Reading an antibody interface one mutation at a time

The surface covered by this antibody Fv combines a helical face, a short strand and several loops, with hydrophobic side chains lying among charged ones. It belongs to a dinitrogenase iron-molybdenum cofactor biosynthesis protein from a Clostridiaceae bacterium, possibly one domain of the whole. All structures and binding outcomes here come from computation, and none has been measured.

Target sequence: MKIAITTSGPSLEDELDKRFGRAETILVYDTDTHFVEVINNAAGAPSGGAGIAAAQRLVDRDVAAVITGQVGPNALRVLEAAGIRLVQGFPGSAKSNLDAFKAGNMGDLQQFVPLHSVK

Starting antibody: VH: EVKLVESGGGLVKPGGSLKLSCAASGFTISDYRMSWVRQTADKRLEWVASIFLEKYTTYSGSVKGRFTISRDIARNILYLQMSSLRSEDTAMYYCARRPQNGIETGHWGQGTLVTVSS VL: DVVVTQTPLSLPVSLGDQASISCRSSEVDLDLIKRNFLEWYLQKPGQSPKLLIYKASRRAPGVPDRFSGSGSGTDFTLKISRVEAEDLGVYYCFDQLSTDKKFGGGTKLEIK

The predicted pose of the binder on its target:
């Protein structure tokens, strides 16, 4: 399966970036092949649409889960519709977050703005 | 191997309460978007509620304020707490694991019948 | 409020016929979000619904290739290229991207 990590740079040694839509890069790790695809997430993003664009990139790549820290309401709507699991990242390298995820040591995203939480 | 078993249905008077359970096996419910869907006697399907994250729950307008979806991750159980029940809530209630990106799976239980009648 | 309109409500066929079922969503703001999160279900008599198609066009595991889904935006179609007896039952579309996730009213596929 494919796991995404929002990062400050293109390497597994670069830091997790907590900002889903505004992170400079997204790393997509394939657990079967161990290949890492680097997605440039910063270029060309329209104001207010960066989160949707990031979410759509993960949908198109068949990403099953994303390790990140904060997700806005528009991105959350797309990620929820696709059923992409949202995993709470912690400060540290993308590699350390990935290793913790593979060990089963990570939980649900804690910081998000739901669109439909009003009763 | 994936299995969803609903329970807790029954006969209840209008204004009453009922708590449905869905025991999941063969997968971890926190990895998936889980939903309750109901089917009335005329065979119409109605989405009732979904849980995507512990604090990201959504409800149909017909049940908002009366029903609460929740889960017990340690026991791998999905719940639907129903209150202020009405005759139009009479239906077969299904627990469903929703299709998920990159995994290509969806699964429904066999349902539990809820009858709201005086 | 989203309305999901499914047509026809009843579809009598002979075995081997092609069948086509339409699903239309009344969603107002489609430009922000790709509308390819439509699902198709089949419910056979005495069974719970089973997933046929997700993301508008992707077949669920084990679904025969005679089933195909198409469409985007507000208009979606399920086609069955050659109807078999095991295909009989009620078909539902499900629009899960709207604020109130909605099923279509159903289409009963039955023998003439």
């Amino acid at each position: 399966m494919k796991i995404a990590i929002t990062t400050s740079g293109p390497s597994l040694e670069d830091e997790l970036d907590k900002r889903f839509g505004r992170a400079e890069t997204i790393l997509v790790y394939d657990t079967d092949t161990h290949f890492v695809e680097v997605i440039n997430n910063a270029a060309g993003a329209p104001s207010g649409g960066a989160g949707i664009a990031a979410a759509q990139r993960l949908v198109d790549r068949d990403v099953a889960a994303v390790i990140t820290g904060q997700v806005g309401p528009n991105a959350l709507r797309v990620l929820e519709a696709a059923g992409i699991r949202l995993v709470q990242g912690f400060p540290g390298s993308a590699k350390s977050n990935l290793d913790a995820f593979k060990a089963g040591n990570m939980g649900d995203l804690q910081q998000f703005v739901p669109l439909h939480s009003v009763k | 191997e994936v299995k969803l078993v609903e329970s807790g249905g029954g006969l209840v008077k209008p204004g009453g309460s009922l708590k449905l359970s869905c025991a999941a096996s063969g997968f971890t419910i926190s990895d998936y978007r889980m939903s309750w869907v109901r089917q009335t006697a005329d065979k119409r399907l109605e989405w009732v509620a979904s849980i995507f994250l512990e604090k990201y729950t959504t409800y149909s307008g017909s049940v908002k304020g009366r029903f609460t979806i929740s889960r017990d991750i340690a026991r791998n159980i999905l719940y639907l707490q129903m209150s202020s029940l009405r005759s139009e809530d009479t239906a077969m209630y299904y627990c469903a694991r929703r299709p998920q990106n990159g995994i290509e799976t969806g699964h429904w239980g066999q349902g539990t019948l809820v009858t709201v009648s005086s | 409020d989203v309305v999901v309109t499914q047509t026809p409500l009843s579809l009598p066929v002979s075995l081997g016929d092609q069948a086509s079922i339409s699903c239309r969503s009344s969603e107002v703001d489609l430009d922000l979000i790709k509308r390819n999160f439509l699902e198709w279900y089949l419910q056979k008599p005495g069974q719970s619904p089973k997933l046929l198609i997700y993301k508008a066009s992707r077949r669920a595991p084990g679904v025969p290739d005679r089933f195909s889904g198409s469409g985007s935006g507000t208009d979606f179609t399920l086609k069955i290229s050659r109807v078999e007896a095991e295909d009989l039952g009620v078909y539902y579309c499900f629009d899960q991207l709207s604020t109130d996730k909605k099923f279509g009213g159903g289409t009963k596929l039955e023998i003439k």

The prefixes H: and L: mark the antibody's heavy and light chains, and unprefixed residues belong to the target. Numbering runs sequentially along each chain and follows no antibody convention.

At the start, H:F52, H:L53 and H:Y56 of CDR-H2 cover a patch that includes L76, L79, L86 and F112. H:N101 of CDR-H3 hydrogen-bonds to the target backbone, while L:F37 rests against V59, V78, A81 and A82. Salt bridges reach D62, R77, E80, R85 and D108. Each mutant is made from the running best, initially this design, and compared with it.

1. Changing G to V at position 102 of CDR-H3 is predicted to weaken binding. H:G102 only grazes D62, whereas valine packs against D62 and A64. However, the neighbouring H:N101 loses its hydrogen bond to the backbone of V59. The loop may need glycine's small size or backbone freedom more than it needs extra contact. The starting design remains the running best.

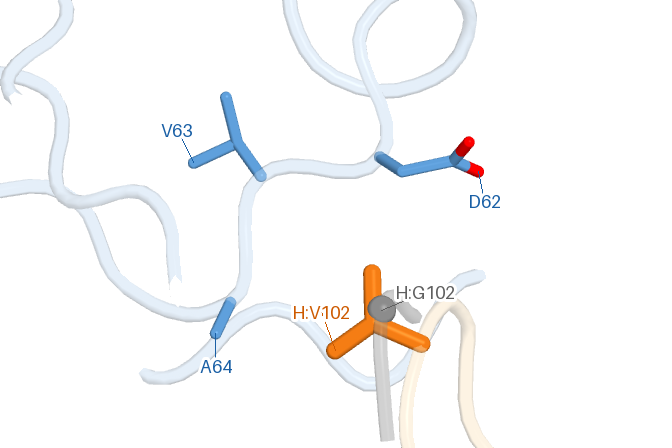
G to V at H:102 beside D62, V63 and A64, with the old side chain gray, the new one orange and target residues blue. These views use one predicted model apiece and draw its polar contacts as dashes; the text follows the consensus of the predictions, so the two can differ.

2. The mutant with I to P at position 33 of CDR-L1 is superior by the score. L:I33 packs against V78, but proline makes no lasting target contact in this model, and L:L32 takes over at V78. Three contacts disappear: H:F52 with G83, L:F37 with V59, and the H:N101 hydrogen bond to V59. These changes do not account for the gain, although proline's ring may hold the loop in a useful shape. This mutant becomes the running best.

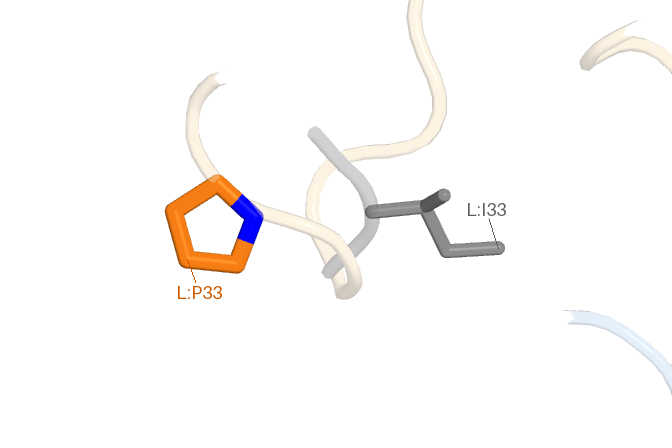
I to P at L:33, with the old binder laid onto the new pose and no target residue near enough to draw.

3. Replacing E with N at position 54 of CDR-H2 is predicted to weaken binding greatly. H:E54 forms a backbone hydrogen bond to D108, while the mutant cannot be placed on the target with confidence. Removing a negative charge near an aspartate might seem harmless, and the known contact does not explain the result. The mutation is discarded.

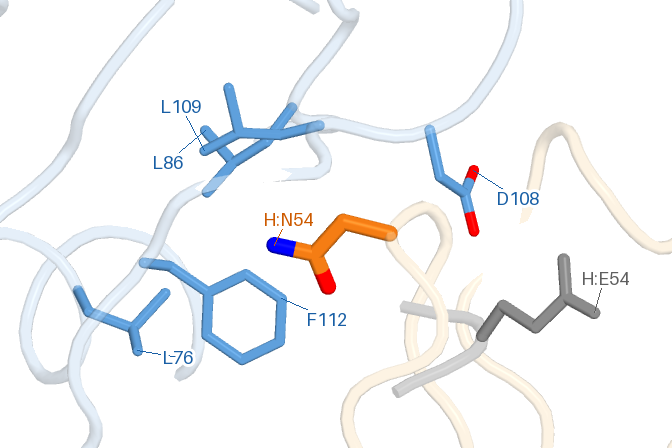
E to N at H:54, laid onto the earlier design's pose near L76, L86, D108, L109 and F112.

4. With F to L at position 37 of CDR-L1, predicted binding is essentially unchanged. Both side chains pack against A81 and A82, so a smaller hydrophobic group seems sufficient to cover these alanines. H:N101 gains backbone hydrogen bonds to L58 and V59 and packs against V63, with no net benefit. The running best keeps L:F37.

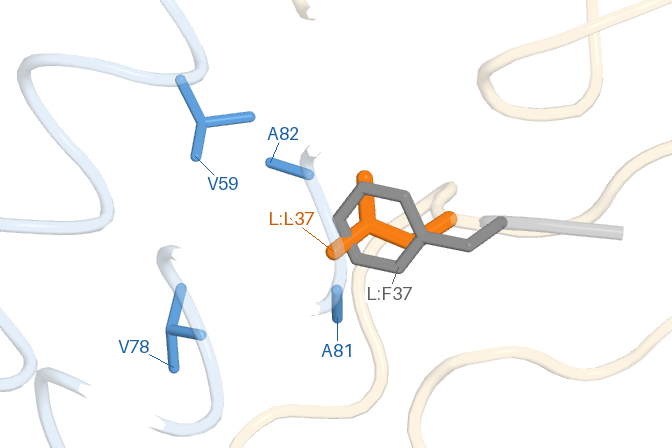
F to L at L:37, shown with V59, V78, A81 and A82.

5. Mutating Q to R at position 96 of CDR-L3 gives a design that is inferior by the score. Arginine preserves the hydrogen bond from L:Q96 to the backbone of A81. Elsewhere, H:F52 regains G83, H:N101 regains its bond to V59, and L:K34 forms a salt bridge with D60. None of this explains the decline, though a long, charged side chain may be costly to accommodate here. L:Q96 stays.

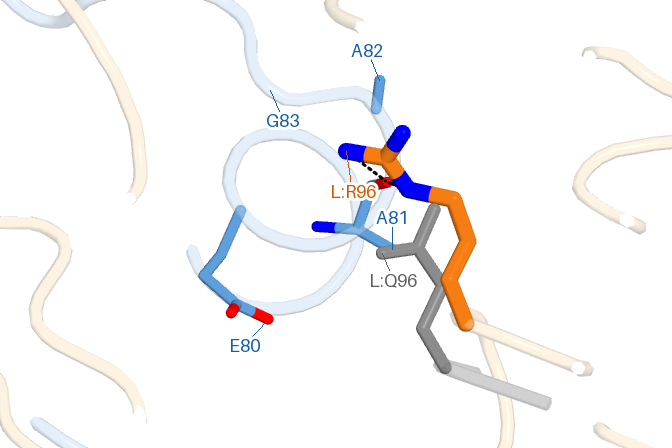
Q to R at L:96, next to E80, A81, A82 and G83.

6. The mutation R to V at position 35 of CDR-L1 leaves the score about level. L:R35 has no consistent partner on the target, and valine only brushes Q56 and V78. Both H:N101 and L:F37 recover their contacts with V59. The position appears too peripheral for its charge to matter much, and the running best is unchanged.

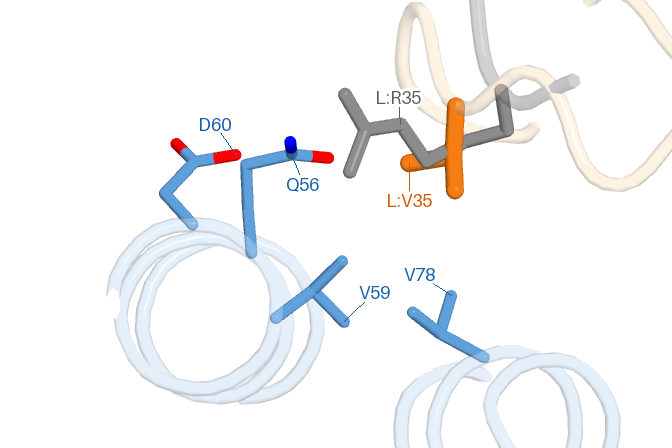
R to V at L:35, with Q56, V59, D60 and V78 around it.

7. Changing R to Y at position 33 of CDR-H1 is predicted to strengthen binding. H:R33 packs against E80, forms a salt bridge with it and hydrogen-bonds to its backbone. Tyrosine gives up the salt bridge but still packs against E80 and hydrogen-bonds to it. H:Y56 now bonds to E80 too, and H:N101 and L:F37 both regain V59. Two tyrosines may suit this glutamate because they offer hydroxyl donors and broad packing surfaces without burying another charge. The mutant, carrying both L:P33 and H:Y33, becomes the running best.

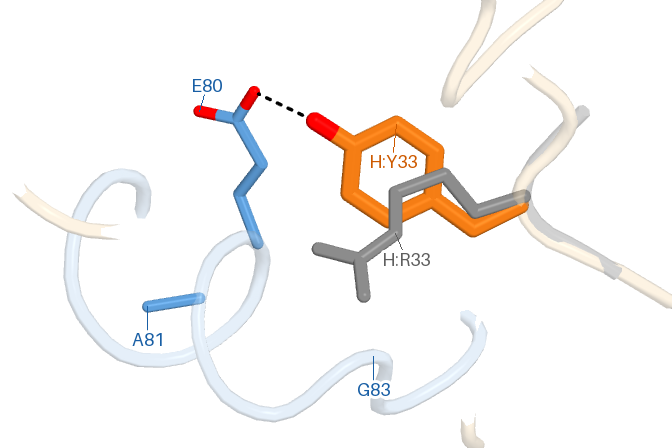
R to Y at H:33, alongside E80, A81 and G83.

8. The mutant with P to N at position 33 of CDR-L1 is far inferior by the score. In the current running best, L:P33 packs against I52, whereas asparagine yields no reliable model of the complex. Of the three residues seen here, proline fares best and is the only one that locks the backbone, while asparagine is the only polar one. Both loop shape and nonpolar character may therefore matter. Proline is retained.

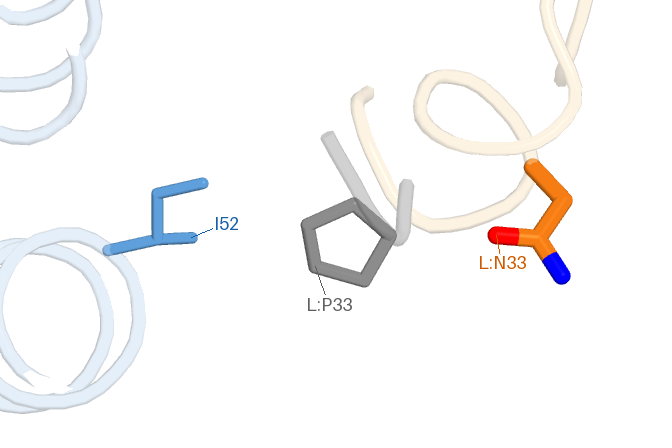
P to N at L:33, laid onto the earlier design's pose beside I52.

9. Substituting S for K at position 55 of CDR-H2 makes no appreciable difference to predicted binding. H:K55 packs against F112, which the shorter serine hardly reaches. That contact seems dispensable, perhaps because H:L53 and H:Y56 also cover F112. The running best keeps lysine.

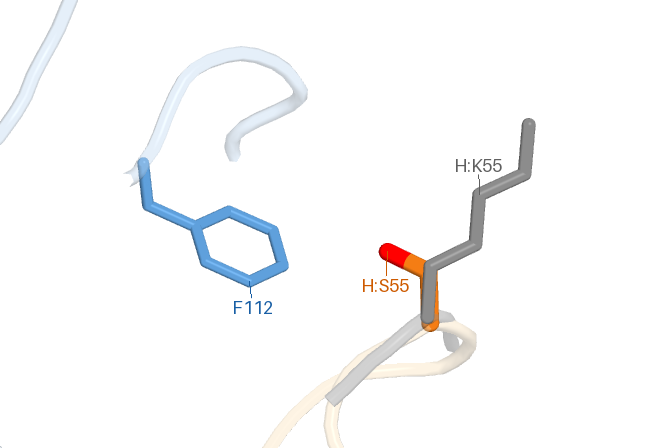
K to S at H:55, shown with F112.

10. R to V at position 35 of CDR-L1, now made with H:Y33 present, again scores about the same as the running best. L:R35 still lacks a stable contact, and valine just skims Q56, while L:F37 gains packing against V78. A neutral result in two backgrounds supports the view that this side chain contributes little. The mutation is not adopted.

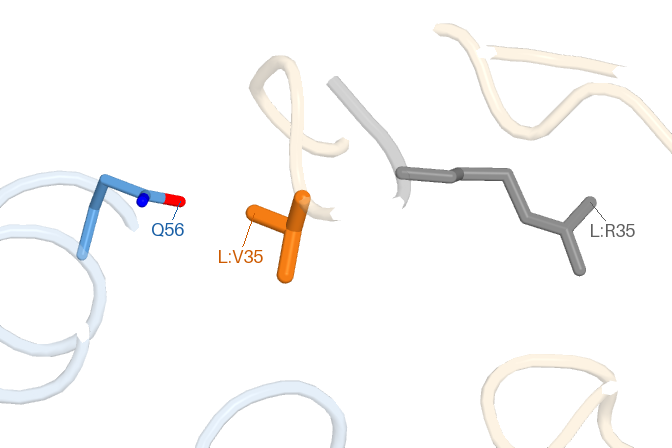
R to V at L:35, near Q56.

11. In this background, F to L at position 37 of CDR-L1 is predicted to weaken binding. L:F37 now reaches V59 as well as A81 and A82, but leucine covers only the alanines. L:K55 picks up V59 and H:Y33 picks up G83. Meanwhile, H:Y33 loses its hydrogen bond to E80, H:F52 leaves I84, and H:E54 loses its backbone bond to D108. The contrast with mutant 4 suggests that the larger ring matters once it is positioned to reach V59. Phenylalanine stays.

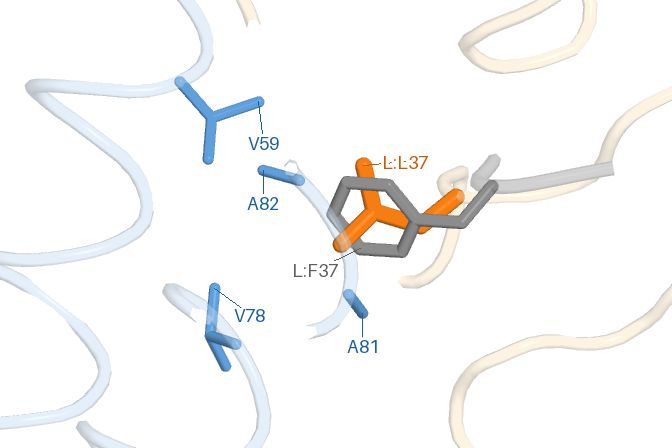
F to L at L:37, drawn with V59, V78, A81 and A82.

12. A large drop in predicted binding follows D to S at position 29 of CDR-L1. The salt bridge between L:D29 and R77 is reduced to a hydrogen bond. The heavy chain's contacts change too: H:Y33 trades its bond to E80 for one to the I84 backbone and packs on G83, H:R98 bonds to the E80 backbone, and H:F52 loses L79 and I84. The charge pair may thus help to seat the whole Fv. L:D29 is kept.

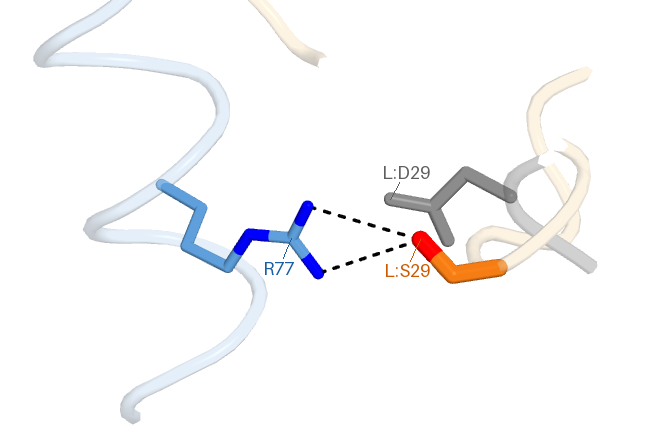
D to S at L:29, facing R77.

13. Changing G to N at position 102 of CDR-H3 produces a mutant that is much inferior by the score. Where glycine scarcely meets D62, asparagine packs against M1 and A64, and H:N101 loses its packing on I84. Here and in mutant 1, a side chain at H:102 adds contacts but disturbs H:N101. Since one is polar and the other nonpolar, bulk or lost flexibility is the likelier problem. Glycine remains.

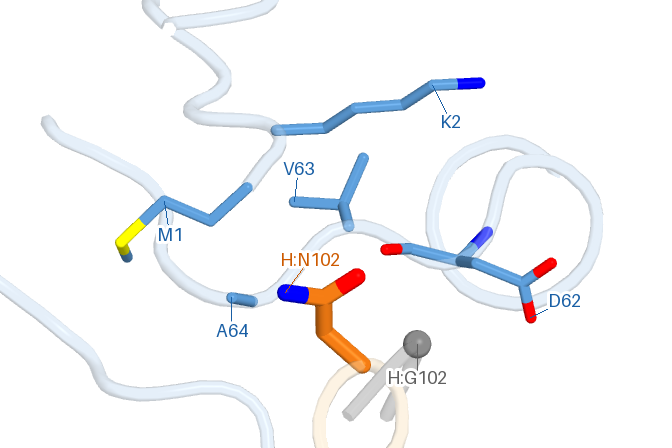
G to N at H:102, among M1, K2, D62, V63 and A64.

14. Replacing L with K at position 53 of CDR-H2 is predicted to weaken binding sharply. H:L53 packs against L86, D108 and F112. Lysine keeps only D108, with which it forms a salt bridge, and the antibody shifts on the target. H:F52 loses L76 and L79, H:Y33 switches its hydrogen bond from E80 to the I84 backbone, and H:R98 bonds to the E80 backbone. The new charge pair apparently cannot repay the lost hydrophobic packing, and the mutant is set aside.

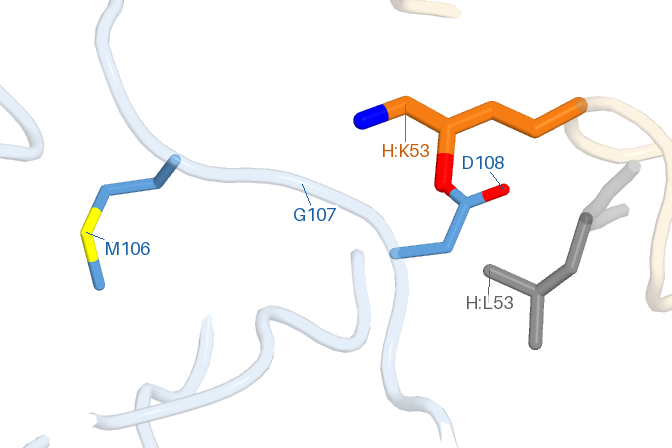
L to K at H:53, with the old binder laid onto the new pose and M106, G107 and D108 drawn.

15. With L to I at position 53 of CDR-H2, the score is nearly unchanged. Isoleucine meets the same L86, D108 and F112 as leucine. Read with mutant 14, this suggests that the site needs a hydrophobic side chain but tolerates different branching. The running best keeps H:L53.

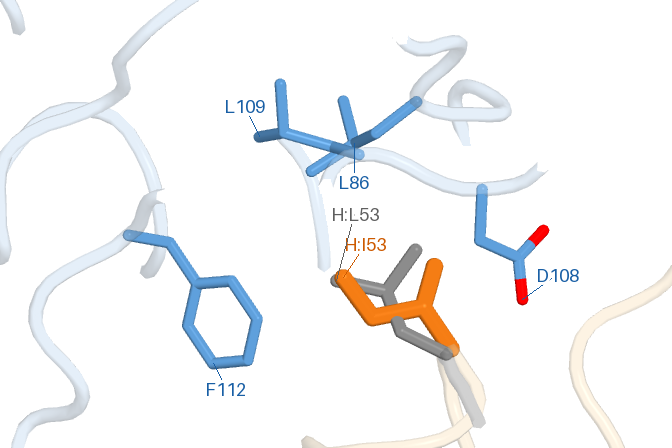
L to I at H:53, beside L86, D108, L109 and F112.

The best design overall is mutant 7, which combines I to P at L:33 with R to Y at H:33. It is far superior to the start by the score, and its interface is modelled with confidence.

Final antibody: VH: EVKLVESGGGLVKPGGSLKLSCAASGFTISDYYMSWVRQTADKRLEWVASIFLEKYTTYSGSVKGRFTISRDIARNILYLQMSSLRSEDTAMYYCARRPQNGIETGHWGQGTLVTVSS VL: DVVVTQTPLSLPVSLGDQASISCRSSEVDLDLPKRNFLEWYLQKPGQSPKLLIYKASRRAPGVPDRFSGSGSGTDFTLKISRVEAEDLGVYYCFDQLSTDKKFGGGTKLEIK

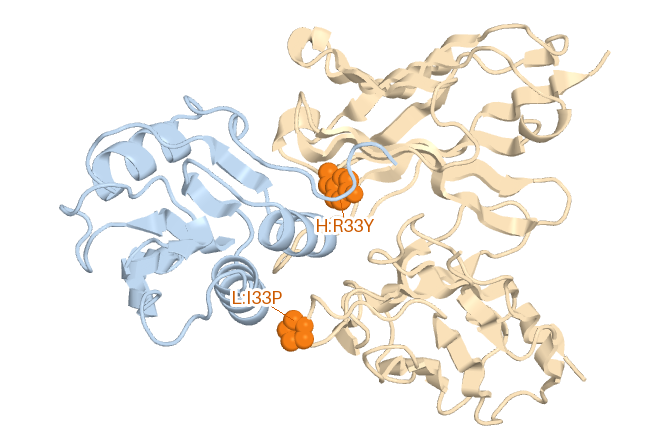
The final complex, with the target pale blue, the antibody pale orange and the side chains that differ from the start as orange spheres.

For this target, the predictions favor hydrophobic cover of the patch around L76, L79, L86 and F112, with leucine or isoleucine at H:53 between the modelled contacts of H:F52 and H:Y56, neither of which was varied. They favor tyrosine at H:33 to engage E80, a negative charge at L:29 opposite R77, proline at L:33 beside I52, and phenylalanine at L:37 to span V59, A81 and A82. Glycine is preferred at H:102, probably so that H:N101 can settle against the target backbone. H:E54 and L:Q96 are best retained, though the reasons are unclear, while L:35 and H:55 tolerate the smaller residues tried. The predictions argue against trading the packing at H:53 for a salt bridge, adding bulk at H:102, putting a polar residue at L:33 or removing the charge at L:29.